A helical minibinder against an HxlR-type helix-turn-helix protein

The starting design is an 86-residue minibinder that lays its first and third helices against the target, an HTH hxlR-type domain-containing protein. All structures here are modelled, and each effect on binding is a computational judgement of the interface, not a measurement.

Target sequence: MKAARDWNCEDPQQRMVWAKITSEALKVIEGKWKIIIICQLFAAKHPLRFSALEKLIEGVNQKMLIQQLKQLEQDGIIKRTVYPQVPPKVEYELSEIGLALGPSMEALIEWAEFKNQKNKA

Starting design: MSPEELAERRDRLRRALYRLAKDGFFAAKAGDAEEFLRILRAARRAGRANRDDPWGRDLYRRYLEVLFYNARAAGLDEVVERFERE

Predicted structure:
Amino acid sequence: MKAARDWNCEDPQQRMVWAKITSEALKVIEGKWKIIIICQLFAAKHPLRFSALEKLIEGVNQKMLIQQLKQLEQDGIIKRTVYPQVPPKVEYELSEIGLALGPSMEALIEWAEFKNQKNKA
Amino acid sequence: MSPEELAERRDRLRRALYRLAKDGFFAAKAGDAEEFLRILRAARRAGRANRDDPWGRDLYRRYLEVLFYNARAAGLDEVVERFERE
Repeated sequence: MKAARDWNCEDPQQRMVWAKITSEALKVIEGKWKIIIICQLFAAKHPLRFSALEKLIEGVNQKMLIQQLKQLEQDGIIKRTVYPQVPPKVEYELSEIGLALGPSMEALIEWAEFKNQKNKA
Repeated sequence: MSPEELAERRDRLRRALYRLAKDGFFAAKAGDAEEFLRILRAARRAGRANRDDPWGRDLYRRYLEVLFYNARAAGLDEVVERFERE
């Protein structure tokens, strides 16, 4: 499906709907840590334990990582799996919706690279 | 099938689909239509191997939606159409 939104639409209410959808989407991934967590889970070949995430994310403290993971789970971006063993094994992975963020993140990266090249030129 | 055996089967399916969805994103980003089609076929094989389990059918459907979304976002719509005709 390639139907583009008409950004030249004369209906201000429709443009406000698009702005609200975008704003809500950005809130899901806003802040310093959420996008870093998503990128690490995307790059990993398998689900990650909390300690692996903590090691991969320089500067995050345990309390902050717990909070960020809870928010991402609450928003449906990641899944937390507890395996019944002693001690319990807990792993994190992207949900189906979280995996669908891939193209959006790629588009944002491409835009950022374009912007950064213009600033350096 | 015992509850333990079912849980293990479901876990294997989940891990397989998760890996395929991630591989699919990277294949789509690379524009590798052949690799993407191989990934779709692998996902279908995994789904068919678990078609007797409603949980597995639902999981397959949800991951297939992710694969289709990623393919279309990368302009690989014809790959999805070919896969669906199979």

At the centre, binder Tyr18, Lys22 and Phe25 cover a largely nonpolar surface around target Phe42, Leu94, Leu99, Gly102 and Pro103. The third helix runs alongside, over target Glu96, Leu99, Ala100 and Pro103. Around this patch, binder Arg14, Arg62 and Lys29 form salt bridges with target Glu93, Glu96 and Glu106, respectively. Each candidate is built from and compared with the baseline, the best design so far.

The first candidate is p.Arg62His/p.Asn70Trp. Arg62 pairs with target Glu96 near the like charge of target Lys79, and Asn70 rests on target Pro103. The variant's predicted grip is far looser than before. It has no reliable pose, so a lost salt bridge and crowding by tryptophan are only possible causes.

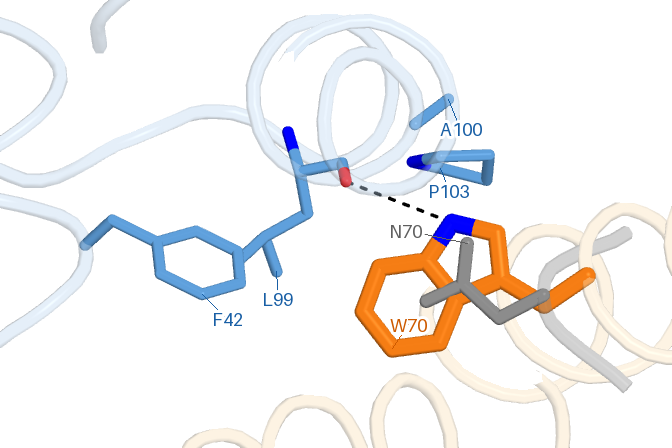
Binder p.Asn70Trp, with the old side chain gray, the new one orange, and target Phe42, Leu99, Ala100 and Pro103 blue. In every panel, a dashed line is a polar contact in that particular model; the description keeps to bonds found in a majority of the models.

In p.Arg14Trp/p.Arg62Asn, Arg62 changes along with Arg14, which hydrogen-bonds to target Tyr83 and pairs with target Glu93. In the model, this appears highly detrimental to binding. The binder cannot be placed with confidence, perhaps because two target carboxylates lose their positive partners together.

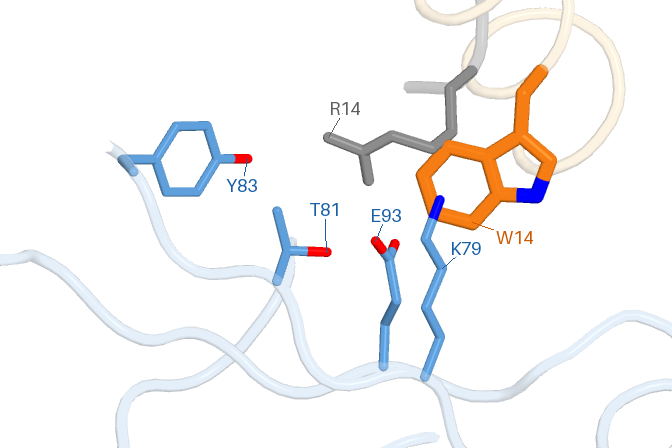
Binder p.Arg14Trp with target Lys79, Thr81, Tyr83 and Glu93.

Candidate p.Arg14His/p.Asn70Thr replaces the arginine at target Tyr83 and Glu93 and the asparagine on target Pro103. According to the prediction, it binds far better, and it becomes the baseline. His14 and Thr70 only graze target Glu93 and Pro103, respectively, while binder Arg15 takes over the Glu93 salt bridge and meets target Pro47. The hydrogen bonds to target Tyr83 disappear. Arg15 may be the better-placed partner, but neither mutation can be credited alone.

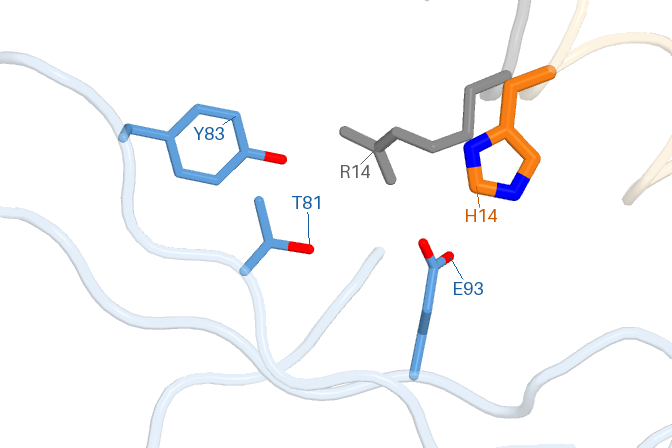
Binder p.Arg14His with target Thr81, Tyr83 and Glu93.

Next comes p.His14Tyr/p.Lys22Ile/p.Tyr63Leu. His14 grazes target Glu93, Tyr63 touches target Glu96, and Lys22 lies on target Phe42 and Leu99 while hydrogen-bonding to the target backbone at Phe42 and Ala44. In predicted binding, the trio makes a superior binder, and all three are kept. Tyr14 hydrogen-bonds to target Lys79 and Glu93, Ile22 contacts target Phe42, Lys45 and Leu99, and Leu63 stays on target Glu96. Isoleucine plausibly covers the nonpolar patch without the cost of burying a charge, though tyrosine's new bonds may matter as much.

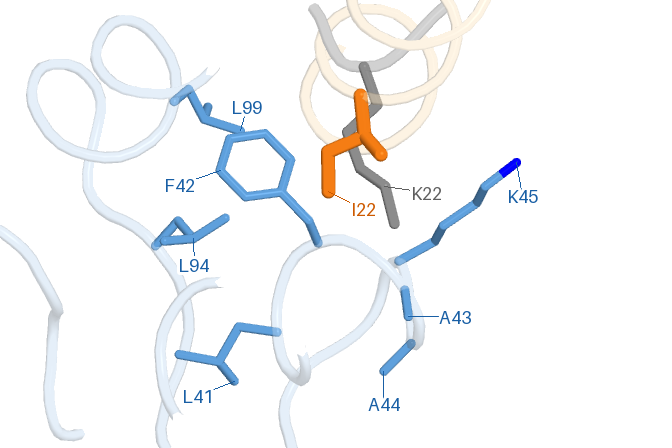
Binder p.Lys22Ile with target residues including Phe42, Ala44, Lys45 and Leu99.

Candidate p.Leu59Ile/p.Arg62Asp/p.Tyr69Ala alters the third helix, where Leu59 has no persistent partner, Arg62 pairs with target Glu96 and Tyr69 covers target Ala100. Introduced together, the mutations severely impair predicted binding. No dependable pose emerges. Aspartate could repel target Glu96, and alanine offers much less packing surface than tyrosine.

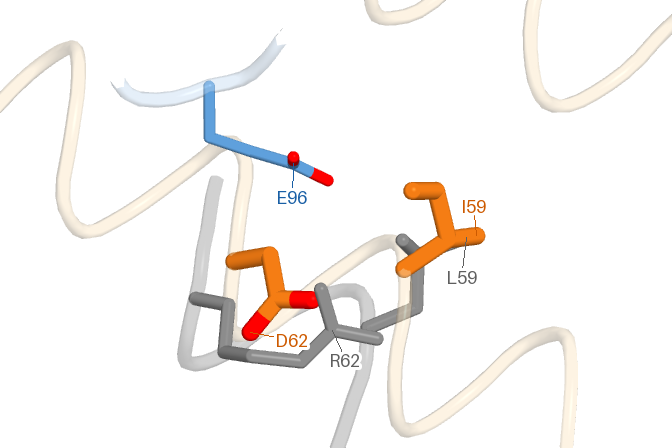
Binder p.Leu59Ile/p.Arg62Asp with target Glu96.

The single mutation p.Leu59Ala shortens that same leucine, which makes no lasting contact with the target. Predicted affinity improves, and Ala59 joins the baseline. The alanine also stays clear of the target, while binder Tyr14 moves a hydrogen bond from target Glu93 to Glu96, and binder Arg19 no longer crowds the like charge of target Lys45. The effect is presumably indirect, since contacts at position 59 do not explain it.

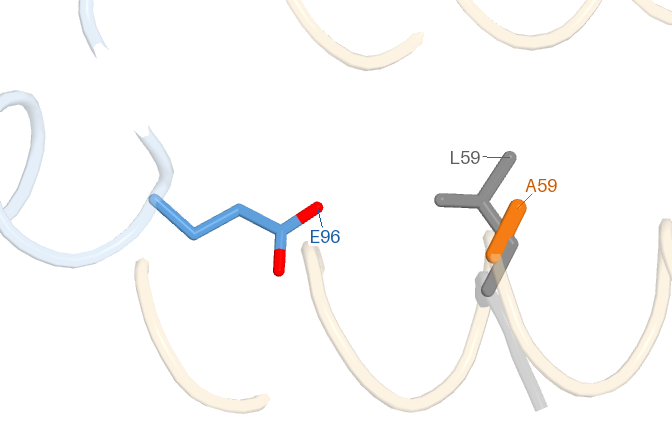
Binder p.Leu59Ala with target Glu96.

In p.Phe25Thr/p.Arg62Tyr, the original ring spans target Phe42, Gly102, Pro103 and Glu106, and the arginine pairs with target Glu96. The computed grip is much looser. Thr25 reaches only target Gly102, and Tyr62 merely brushes target Glu96. Lost packing and lost charge pairing may both contribute.

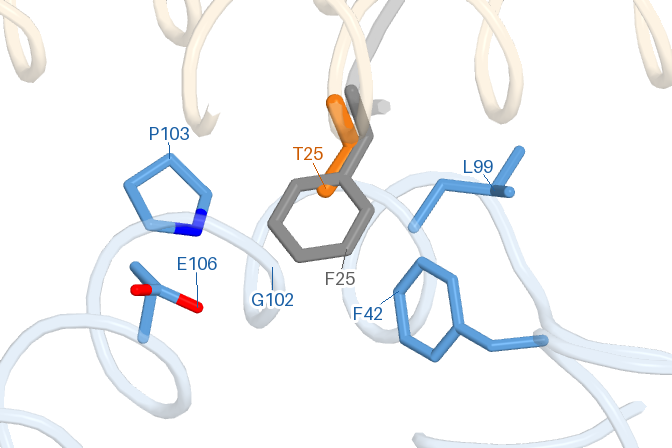
Binder p.Phe25Thr with target Phe42, Leu99, Gly102, Pro103 and Glu106.

Candidate p.Arg15Trp/p.Phe25Asn/p.Lys29Arg changes the same ring, along with Arg15, which meets target Pro47 and Glu93, and Lys29, which pairs with target Glu106. The set appears very harmful to modelled binding. Trp15 retains both neighbours without the salt bridge, while Arg29 preserves its own. Asn25 touches target Phe42 and bonds to the backbone of target Leu99, probably a poor trade for the ring's broad coverage.

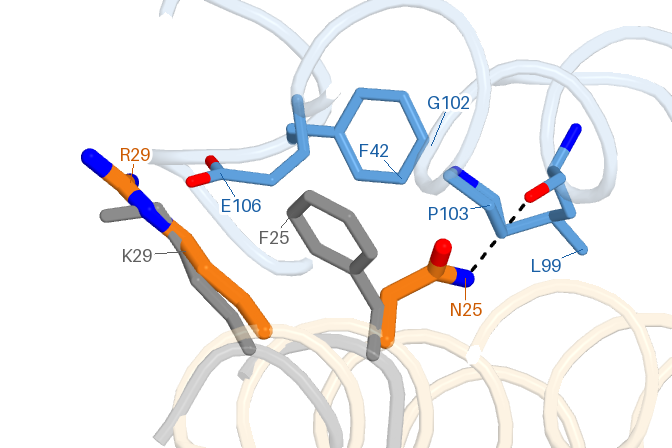
Binder p.Phe25Asn/p.Lys29Arg with target Phe42, Leu99, Gly102, Pro103 and Glu106.

The mutation p.Ala21Arg enlarges a first-helix residue that just reaches target Leu99. According to the prediction, the variant binds far worse than the baseline, and its placement is uncertain. Because the mutation stands alone, the loss belongs to it, and the likely reason is that a long, charged side chain cannot fit beside the target leucine.

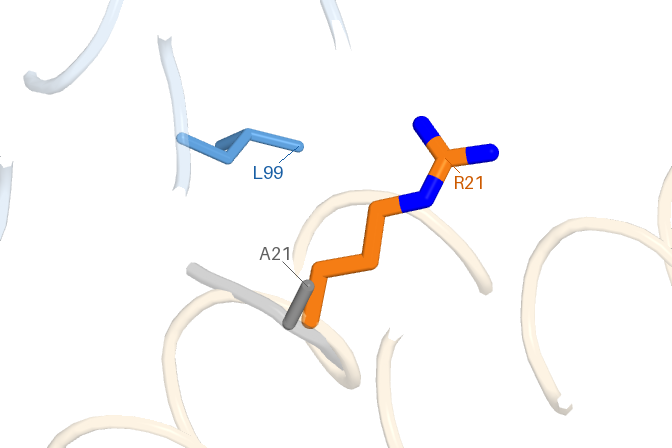
Binder p.Ala21Arg with target Leu99.

Candidate p.Ile22Lys/p.Phe25Tyr/p.Thr70Leu concerns Ile22 on target Phe42, Lys45 and Leu99, the Phe25 ring over target Gly102, and Thr70 on target Pro103. In expected binding, it is markedly inferior to the baseline. Lys22 regains its backbone hydrogen bonds, Tyr25 bonds to target Glu106, and Leu70 stays on target Pro103, but binder Asp23 loses a salt bridge with target Lys45. The added hydrogen bonds may not repay the cost of stripping water from polar groups.

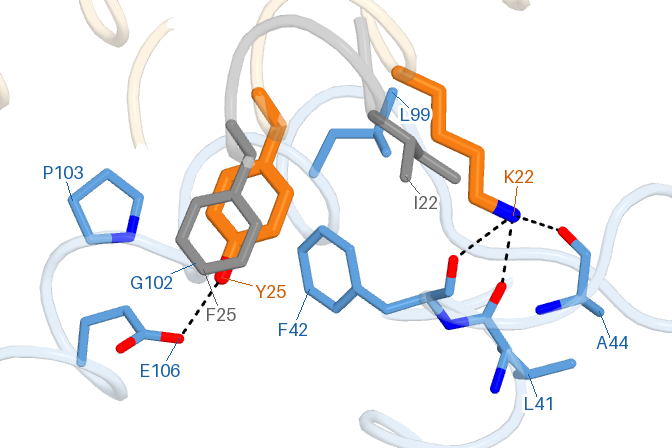
Binder p.Ile22Lys/p.Phe25Tyr with target residues including Phe42, Leu99, Pro103 and Glu106.

In p.Ile22Val/p.Phe26Thr/p.Tyr69Lys, the same isoleucine changes alongside Phe26, which lies against target Lys45, and Tyr69, which covers target Ala100. In this binder, the mutations are predicted to impair binding greatly. Val22 no longer reaches target Leu99, Thr26 has no stable partner, and Lys69 scarcely meets target Ala100. Thinner packing at all three sites is a reasonable explanation.

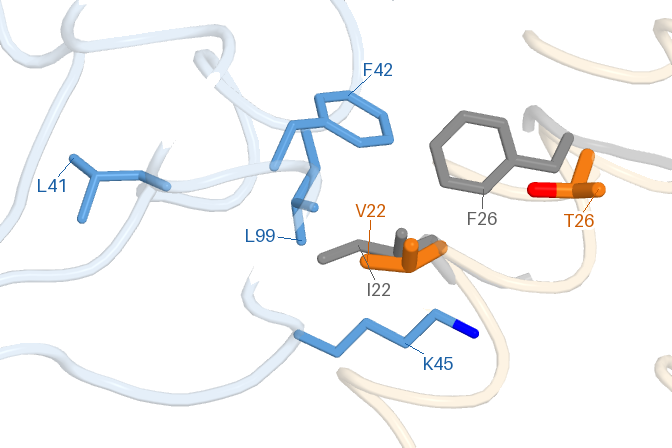
Binder p.Ile22Val/p.Phe26Thr with target Leu41, Phe42, Lys45 and Leu99.

Candidate p.Ile22Tyr/p.Phe26Met/p.Ala73Tyr again alters Ile22 and Phe26, both in contact with target Lys45, together with Ala73 on target Pro103. Computed affinity declines steeply. No trustworthy pose is available to explain this, although tyrosine may be too bulky at position 22 or 73.

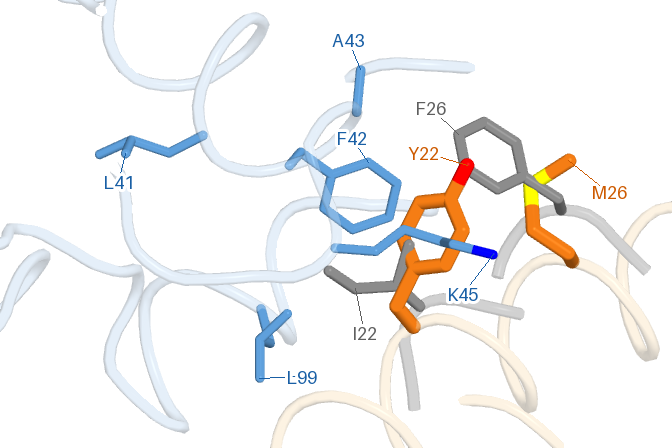
Binder p.Ile22Tyr/p.Phe26Met with target residues including Phe42, Lys45 and Leu99.

With p.Tyr14Phe/p.Arg15Lys/p.Phe25Leu, the residues replaced are Tyr14, bonded to target Lys79 and Glu96, Arg15, at target Pro47 and Glu93, and Phe25, stretching from target Phe42 to Glu106. The predicted grip is far weaker. Phe14 rests on target Glu93 without hydrogen bonds, Lys15 finds no lasting contact, and Leu25 falls short of target Glu106. Even conservative substitutions seem to remove useful features, such as a hydroxyl or arginine's reach.

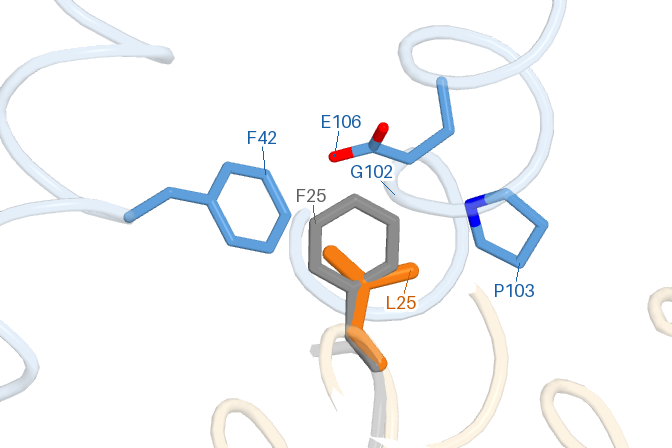
Binder p.Phe25Leu with target Phe42, Gly102, Pro103 and Glu106.

In p.Arg15Gly/p.Tyr18Phe/p.Asp23Thr, Arg15 and Asp23 start out paired with target Glu93 and Lys45. Tyr18 sits among target Lys45, Glu93, Leu94 and Leu99, hydrogen-bonded to the Leu94 backbone. The combination appears strongly detrimental to predicted binding, and the pose is unresolved. The new side chains cannot make those polar links, and glycine may also destabilise the helix.

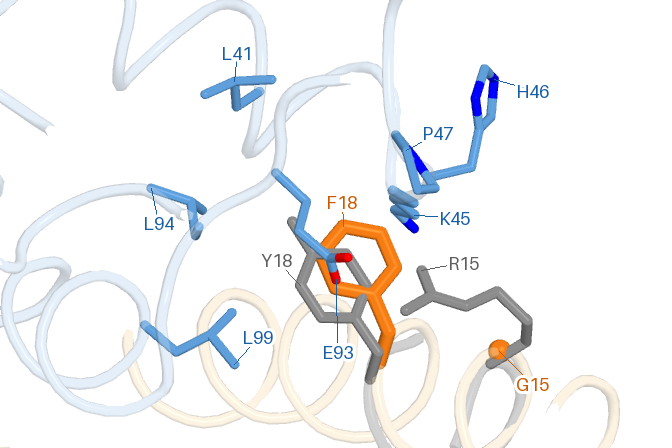
Binder p.Arg15Gly/p.Tyr18Phe, overlaid on the baseline pose, with target residues including Pro47, Glu93, Leu94 and Leu99.

Candidate p.Tyr14Arg/p.Ile22Val/p.Ala27Val changes the tyrosine bonded to target Lys79 and Glu96, the isoleucine on target Phe42, Lys45 and Leu99, and an alanine with no regular partner. The prediction has it binding much worse than the baseline. Arg14 returns to target Tyr83 and Glu93, binder Arg15 loses target Pro47 and Glu93, and Val22 again misses target Leu99. The adjacent arginines may compete for one carboxylate.

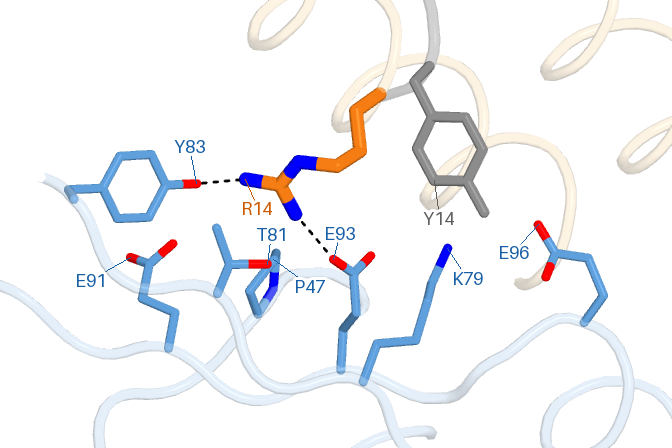
Binder p.Tyr14Arg with target residues including Lys79, Tyr83, Glu93 and Glu96.

In p.Tyr18Leu/p.Arg19Asp/p.Thr70Phe, the original tyrosine bonds to the backbone of target Leu94, the arginine skims target Lys45, and the threonine rests on target Pro103. For binding, the result is expected to be far inferior to the baseline. The model settles on no clear pose. Loss of the Tyr18 anchor and added bulk at position 70 are both plausible causes.

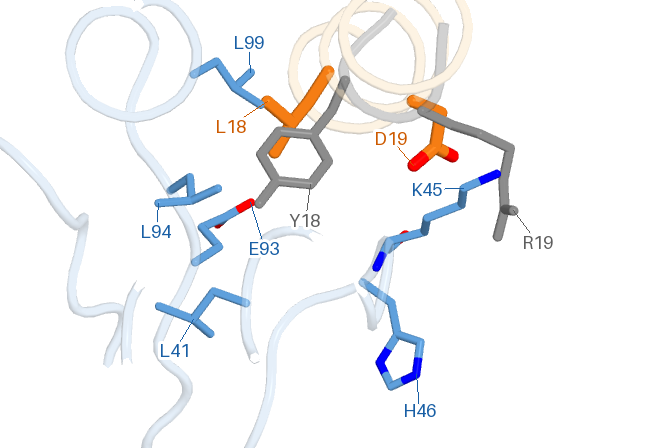
Binder p.Tyr18Leu/p.Arg19Asp with target residues including Lys45, Glu93, Leu94 and Leu99.

Candidate p.Phe26Tyr/p.Arg62Glu/p.Leu63Asn alters the ring on target Lys45 and two residues that contact target Glu96. Once introduced, these mutations sharply impair computed binding. Tyr26 keeps its contact, Asn63 disengages, and Glu62 puts a negative charge beside target Glu96. Turning attraction into repulsion is the likeliest cause, though it is not isolated.

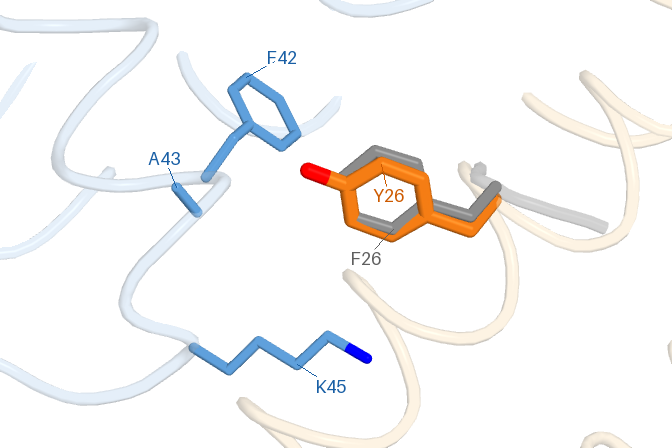
Binder p.Phe26Tyr with target Phe42, Ala43 and Lys45.

The mutation p.Lys29Arg replaces the lysine that lies against target Glu106 in a salt bridge. Predicted affinity holds roughly steady, and the baseline keeps lysine. Arg29 makes the same contacts, which suggests that either positive side chain serves here.

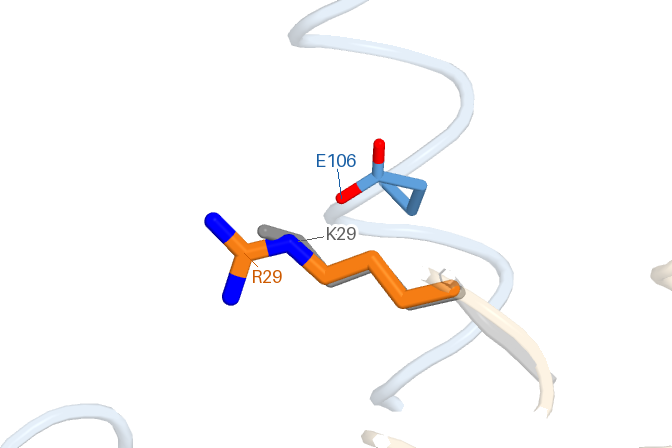
Binder p.Lys29Arg with target Glu106.

The best design overall carries p.Arg14Tyr/p.Lys22Ile/p.Leu59Ala/p.Tyr63Leu/p.Asn70Thr. It is predicted to bind far better than the starting design, with a confidently modelled interface.

Final design: MSPEELAERRDRLYRALYRLAIDGFFAAKAGDAEEFLRILRAARRAGRANRDDPWGRDAYRRLLEVLFYTARAAGLDEVVERFERE

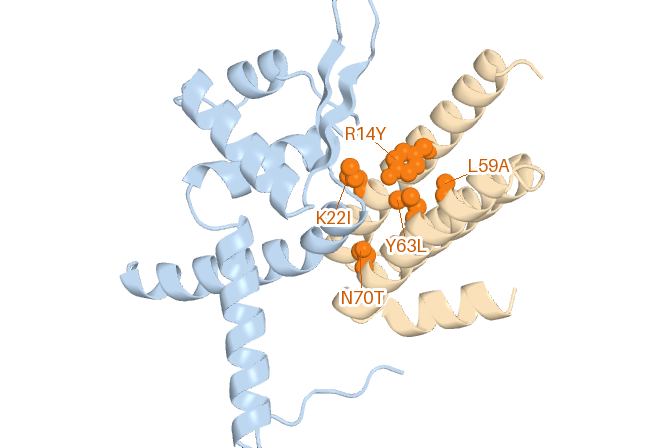
The final complex, with the target pale blue, the binder pale orange and side chains that differ from the start as orange spheres.

The predictions favor a nonpolar centre on the binder's first helix. Tyr18 packs around target Leu94 and Leu99 and bonds to the backbone, Ile22 spans target Phe42 and Leu99, and Phe25 lies over target Gly102 and Pro103, where glycine's lack of a side chain leaves room for a ring. Binder Phe26 extends the packing to target Lys45. On the third helix, Leu63, Val66, Tyr69, Thr70 and Ala73 follow the target from Glu96 to Pro103, and alanine is preferred to leucine at position 59 despite making no direct contact.

Around that centre, they favor complementary polar groups: Tyr14 between target Lys79 and Glu96, Arg15 at target Glu93, Asp23 at target Lys45, Arg62 at target Glu96, and lysine or arginine at position 29 for target Glu106.

The clearest thing to avoid is arginine at binder position 21. The other cautions rest on combined mutations and are less certain. Every candidate that replaces Tyr18, Phe25 or Arg62 is predicted to bind far worse, as is every one that gives up Arg15 or Ile22, or puts a bulky residue at position 70 or 73, opposite target Pro103.